The target is a carrier domain-containing protein from Xanthomonadales, possibly just one domain of it: MHTIETRIRDFVRDTFPSEDHDDLAAEQSLFDAGILDSIGVLSLVTWLESEFEIIVDDDDVIPENIDGIGPLIRYVNRKRAEAGLPE

The starting design is a 94-residue minibinder: SPPSKAEPPEDAAERVRKELVLRAIRLLMEARGYSEEQIEAVERWVERMLPGRLERLEERVIRELEERIEESGGSDEPARELLEELREEIERRQ

The site centres on a target helix carrying Ser38, Ile39, Leu42, Ser43, Val45, Thr46 and Glu49. Thr15, Phe16, Asp37, Val56, Asp58, Asp59 and Val61 lie around it, giving a partly hydrophobic surface with acidic edges. Every structure and outcome here is computed, and none is measured. Each round alters the best design so far, initially the starting design.

Round 1. What does A41H/V42M/R60K/E64D do? Binder Ala41 and Val42 rest against target Thr46, and Val42 also meets Leu42. Binder Arg60 and Glu64 contact target Ser38, with Glu64 hydrogen-bonding to it and touching Ile39.

Result: The design ranks far lower, with no reliable placement on the target. Larger side chains at 41 and 42 may crowd the target helix, but no substitution is isolated.

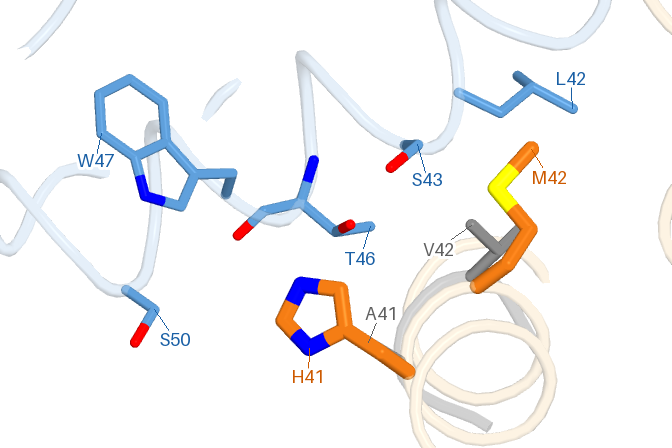
V42M and A41H, overlaid on the earlier pose near target Leu42 and Thr46, with old side chains gray, new ones orange and target residues blue. Each close-up shows one of several predicted models, with close polar atoms joined by dashes; the discussion ignores those that don't recur across predictions.

Round 2. How does V42M/R48Q/L50H/E64P fare? Besides altering binder Val42 and Glu64, it replaces Arg48, which forms a salt bridge with target Glu49, and Leu50, a loop residue without lasting target contact.

Result: It is predicted to be very harmful, and the binding mode is uncertain. V42M recurs from round 1, which makes it a suspect without proving it responsible.

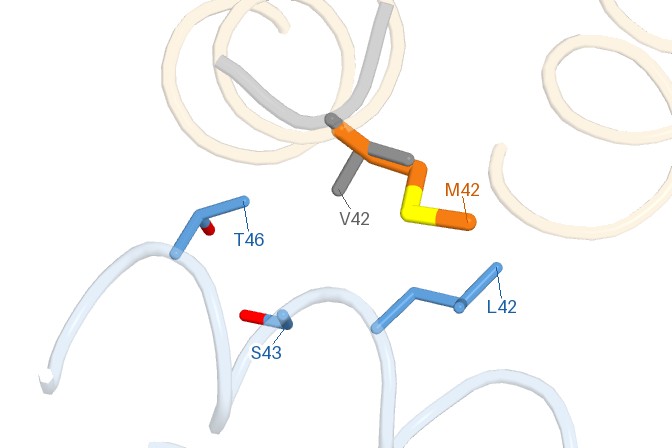
V42M, overlaid on the earlier pose near target Leu42, Ser43 and Thr46.

Round 3. What happens with R53F? Binder Arg53, in helix 3, pairs with target Asp59.

Result: The modelled interface deteriorates sharply, leaving no dependable pose. Phenylalanine cannot form a salt bridge and probably suits this acidic edge poorly.

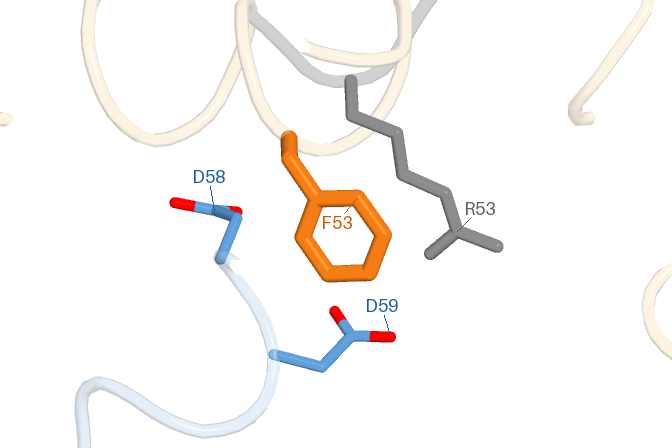
R53F, overlaid on the earlier pose near target Asp58 and Asp59.

Round 4. What about I25V/R48Y/L50Y/R56H? Binder Ile25 touches target Leu42, while Leu50 has no regular partner. Binder Arg48 and Arg56 pair with target Glu49 and Asp59, respectively.

Result: This variant ranks much lower and cannot be placed confidently. Removing positive charge opposite the acidic residues is a plausible cause.

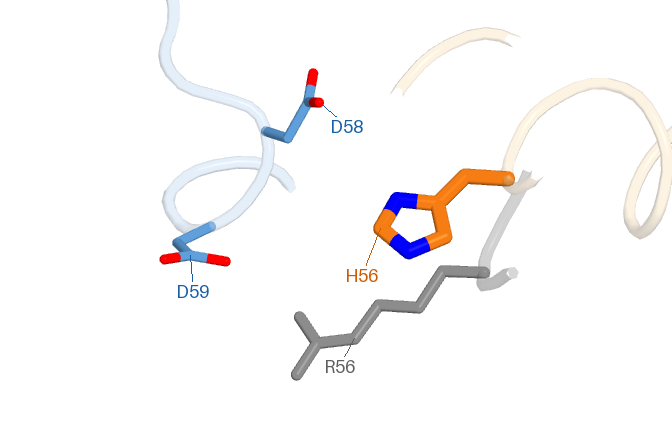
R56H beside target Asp58 and Asp59.

Round 5. What does E64L do alone? Binder Glu64, in helix 3, hydrogen-bonds to target Ser38 and lies against Ile39.

Result: It is predicted to weaken binding. Leucine keeps the contact with target Ile39 but loses Ser38, and target Leu42 exchanges binder Leu57 for Trp45 as a partner. These small shifts do not establish a cause.

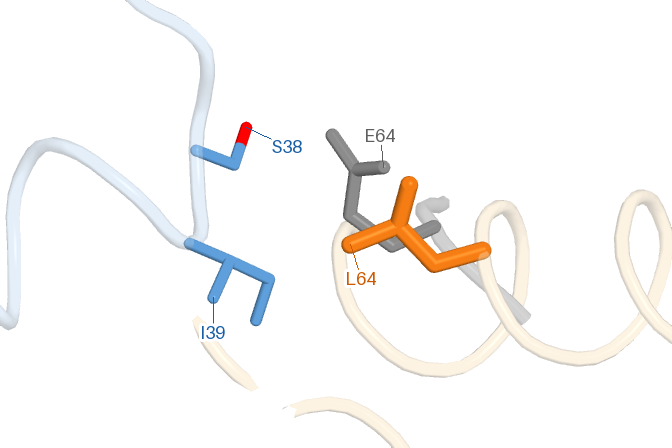
E64L beside target Ser38 and Ile39.

Round 6. How does Y34L affect the interface? Binder Tyr34, in the loop after helix 1, leans against target Phe16 and Ser43.

Result: The design is predicted to bind far more weakly. Leucine only grazes target Ser43, and binder Arg53 and Glu64 lose their polar bonds to target Asp59 and Ser38. The ring's reach may help seat the whole binder.

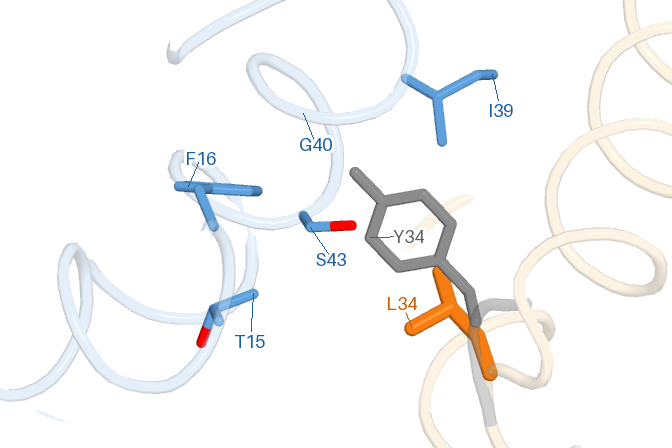
Y34L near target Thr15, Phe16 and Ser43.

Round 7. What follows from M29V? Binder Met29, in helix 1, only brushes target Ile39.

Result: The ranking falls steeply, and no trustworthy pose emerges. So light a contact does not explain this. Methionine may instead support the binder's own fold.

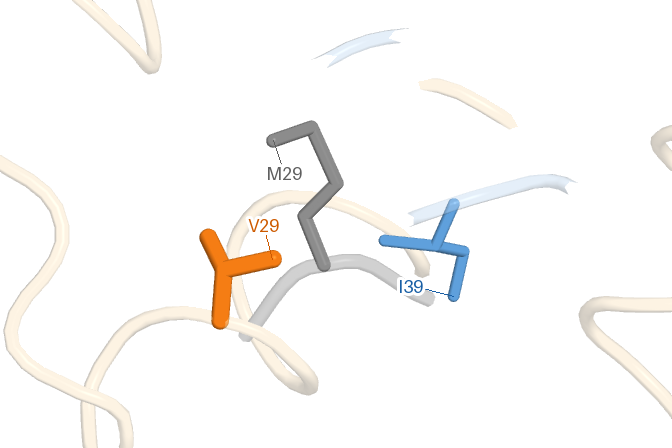
M29V near target Ile39.

Round 8. And M29S? The same binder methionine, at the fringe of target Ile39, becomes small and polar.

Result: This too is predicted to be very harmful, with the placement unresolved. Valine and serine are both shorter and less favorable in helices, consistent with a structural role for methionine.

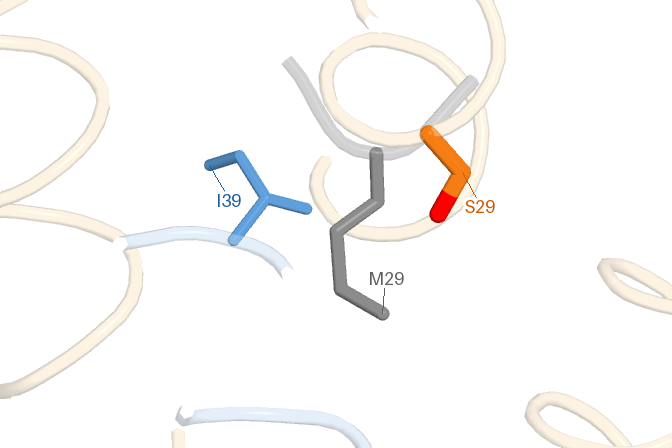
M29S near target Ile39.

Round 9. What does M49Y do? Binder Met49, in the loop after helix 2, lightly touches target Asp58.

Result: The variant ranks far lower and has no convincing pose. A rigid ring may fit poorly beside binder Trp45 and the target loop.

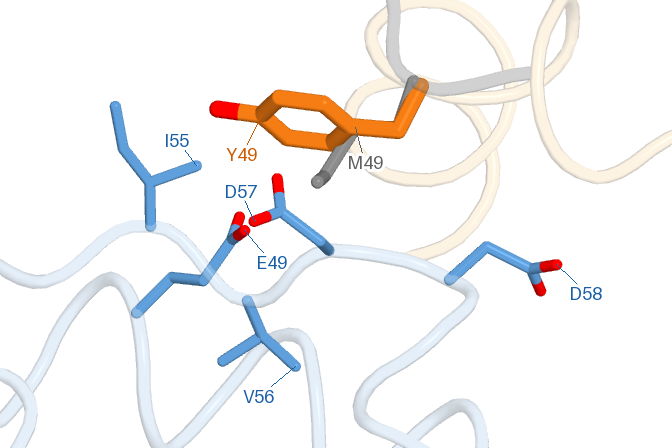
M49Y, overlaid on the earlier pose near target Glu49, Val56 and Asp58.

Round 10. How does R32K fare? Binder Arg32, in helix 1, forms a salt bridge with target Asp37 and lies along Ile39.

Result: It is predicted to be harmless but brings no gain, so it is not kept. Lysine preserves both interactions, presumably because it also has a hydrocarbon stem and a positive tip.

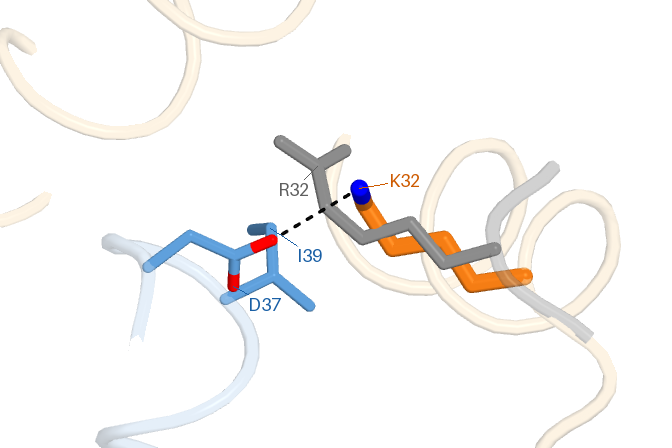
R32K beside target Asp37 and Ile39.

Round 11. What happens with Y34T/Q38T/W45L/R48L? Binder Tyr34 contacts target Phe16 and Ser43, Gln38 skims target Thr15 and Ser43, and Arg48 pairs with target Glu49. Binder Trp45 covers target Val45, Thr46, Asp58 and Val61, hydrogen-bonding to Glu49 and the Val56 backbone.

Result: The modelled interface deteriorates severely, and its geometry is uncertain. Losing both aromatic rings and a salt bridge probably removes too much, though the blame cannot be divided.

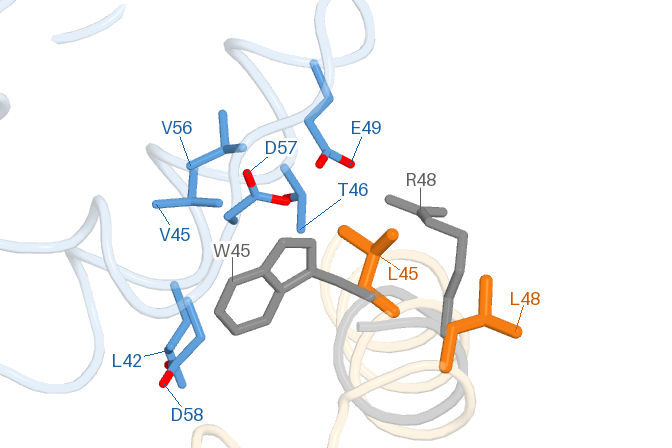
W45L and R48L, overlaid on the earlier pose near target Val45, Thr46, Glu49 and Asp58.

Round 12. What does E64P do alone? It replaces the binder glutamate that touches target Ile39 and hydrogen-bonds to Ser38.

Result: The ranking is essentially unchanged, and the substitution is not kept. Proline contacts target Ile39, while binder Arg60 gains a backbone hydrogen bond with target Ser38, perhaps compensating. Target Leu42 again exchanges binder Leu57 for Trp45, so that swap alone cannot explain round 5.

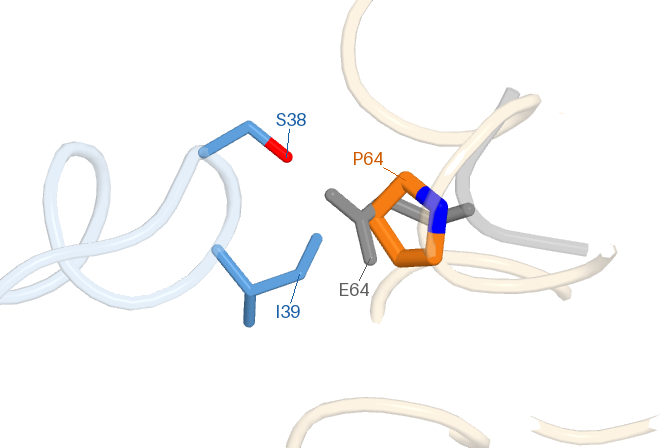
E64P beside target Ser38 and Ile39.

Round 13. What about M49R? Binder Met49 makes only glancing contact with target Asp58.

Result: It is predicted to weaken binding greatly. Arginine gains a salt bridge with target Glu49 and a hydrogen bond to the Val56 backbone. However, binder Trp45 loses target Val56 and Asp58, and binder Ala41 loses target Thr46. As suspected for tyrosine, the larger side chain seems to disturb the tryptophan's seat.

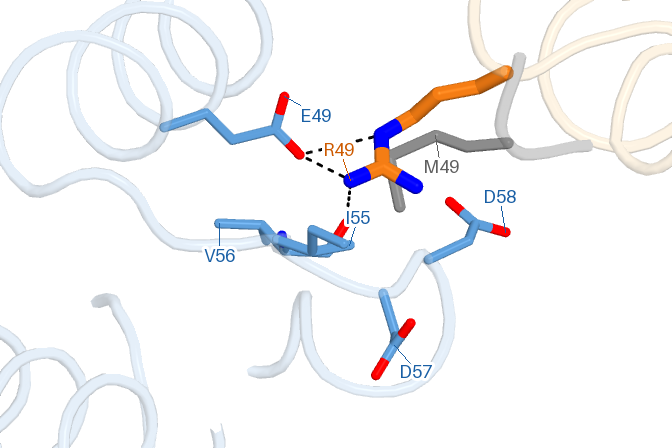
M49R near target Glu49, Val56 and Asp58.

Round 14. How does R60D fare? Binder Arg60, in helix 3, rests against target Ser38.

Result: The modelled interface improves, and this becomes the best design so far. Aspartate still touches target Ser38. Binder Tyr34 gains a hydrogen bond to target Ser43 and Trp45 reaches target Leu42, although binder Glu64 loses its bond to target Ser38. The shorter side chain may let the helices settle more snugly.

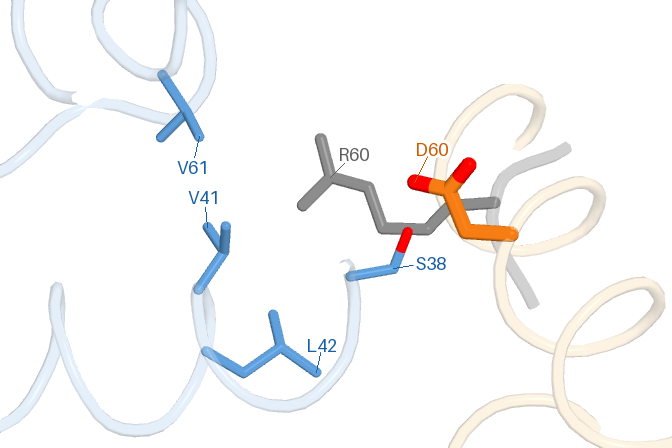
R60D near target Ser38 and Leu42.

Round 15. With R60D carried forward, what does E67K do? Binder Glu67, in helix 3, has no persistent target contact.

Result: It is predicted to be harmless, without benefit, and is left out. Lysine finds no regular partner either, which probably explains why reversing the charge matters little.

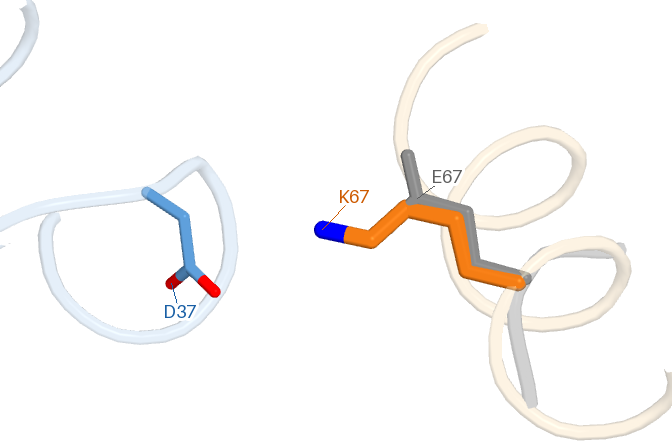
E67K with target Asp37.

Round 16. What follows from L28V/A41S/W45M/M49Y? Binder Leu28, Ala41 and Met49 now contact target Ile39, Thr46 and Asp58, respectively. Binder Trp45 spans the patch from target Leu42 to Val61 and bonds to the Val56 backbone.

Result: The design ranks lower. Val28 and Ser41 keep their partners, but Met45 reaches only target Leu42, Val45 and Thr46, and Tyr49 just brushes Leu42. Binder Val42 loses target Thr46, and Arg48 loses target Glu49 and Val56. Removing the tryptophan is a likely contributor, though it is not tested alone.

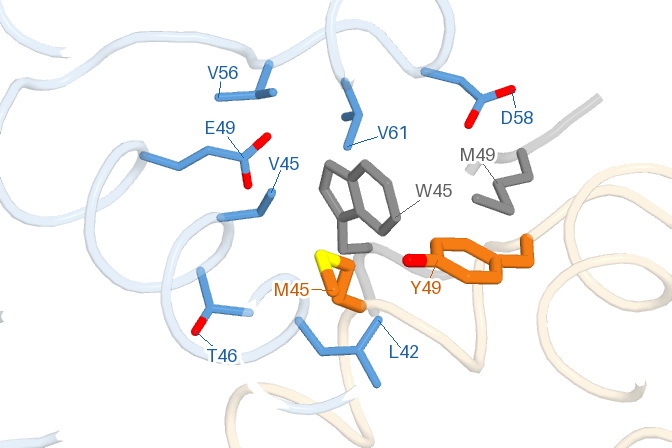
W45M and M49Y near target Leu42, Val45, Val56 and Asp58.

Round 17. What does E64N do? In the best design so far, binder Glu64 touches target Ile39 and sits near the like-charged Asp37.

Result: Predicted binding stays about level, and the substitution is not adopted. Asparagine removes the like-charge pairing, keeps target Ile39 and hydrogen-bonds to Ser38. The contacts do not explain why this brings no gain.

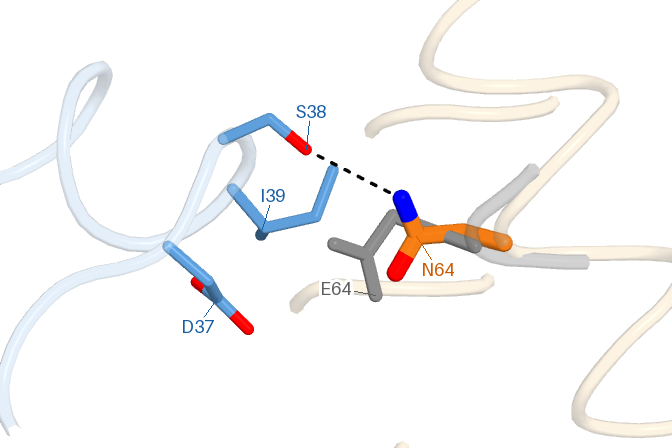
E64N beside target Asp37, Ser38 and Ile39.

Round 18. How does L28P/A41I/M49L/L57A fare? These binder residues contact target Ile39, Thr46, Asp58 and Leu42, respectively.

Result: The design ranks far lower and the binder shifts. Pro28 and Leu49 only skim target Ile39 and Glu49, while Ile41 and Ala57 have no lasting partners. Binder Arg32 loses target Ile39, and Tyr34 loses target Ser43. A proline in helix 1 and altered side-chain sizes may together spoil the fit.

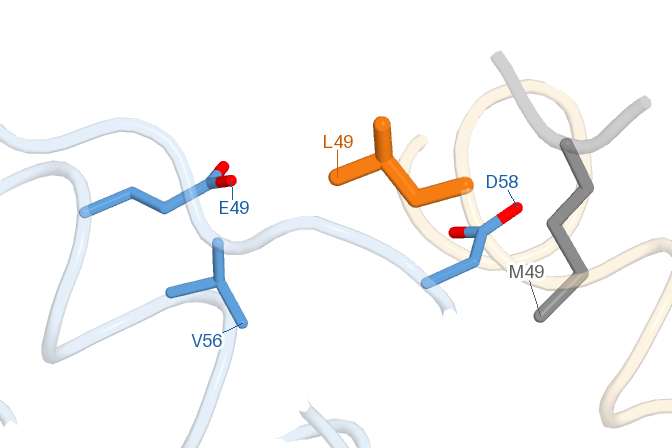
M49L near target Glu49, Val56 and Asp58.

Round 19. What happens with I25V/L50R/L54I/E64L? Binder Ile25 touches target Leu42, while Leu50 and Leu54 make no sustained target contact. Binder Glu64 lies against target Ile39, near Asp37.

Result: The variant is predicted to bind more tightly and is kept. Val25 retains target Leu42, Leu64 retains Ile39 without a charge near Asp37, and Ile54 stays out of contact. Arg50 forms salt bridges with target Asp58 and Asp59 and a backbone hydrogen bond with Asp58. Binder Trp45, Val46 and Asp60 gain interactions with target Glu49, Leu42 and Ser38, respectively. Binder Met49 loses its contact with target Asp58, and Arg53 its salt bridge there. Arg50 is a plausible driver, but nothing isolates it, and E64L alone ranked lower in the starting design.

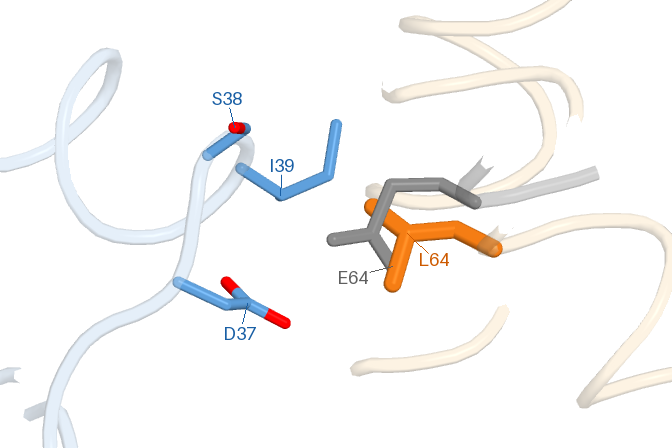
E64L beside target Asp37, Ser38 and Ile39.

The best design overall carries I25V/L50R/L54I/R60D/E64L, ranks far higher than the start and has a confidently predicted interface: SPPSKAEPPEDAAERVRKELVLRAVRLLMEARGYSEEQIEAVERWVERMRPGRIERLEEDVIRLLEERIEESGGSDEPARELLEELREEIERRQ

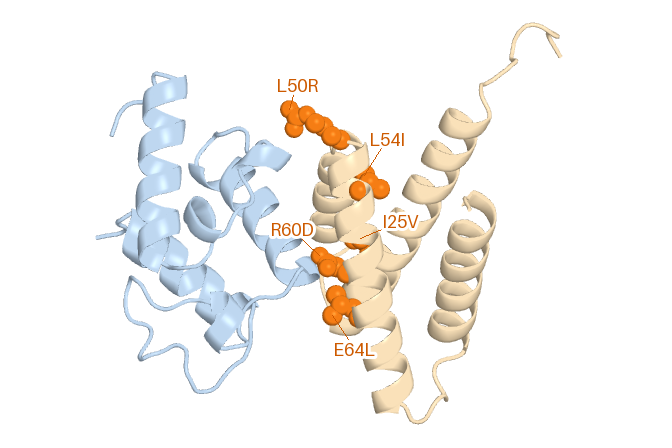
The final complex, with the target pale blue, the binder pale orange and side chains that differ from the start shown as orange spheres.

The predictions favor a close-fitting hydrophobic centre. Binder Val25, Val42, Val46 and Leu57 surround target Leu42, Leu28 and Leu64 cover target Ile39, and small Ala41 meets target Thr46. Aromatic residues flank this centre and combine packing with hydrogen bonding: binder Tyr34 at target Ser43, and binder Trp45 between target Leu42, Glu49 and the Val56 loop.

At the acidic edges, the models favor positive side chains: arginine or lysine at binder position 32 for target Asp37, Arg48 for target Glu49, and Arg50 for target Asp58 and Asp59, with Arg53 retained nearby. Opposite target Ser38, binder position 60 does better with a short, polar aspartate than with arginine. Position 64 accepts several side chains, depending on context.

The predictions argue against shrinking the aromatic residues, putting phenylalanine at binder position 53, or replacing Met29 or Met49 just because they make little target contact. Even a new salt bridge can be a poor trade if it displaces Trp45.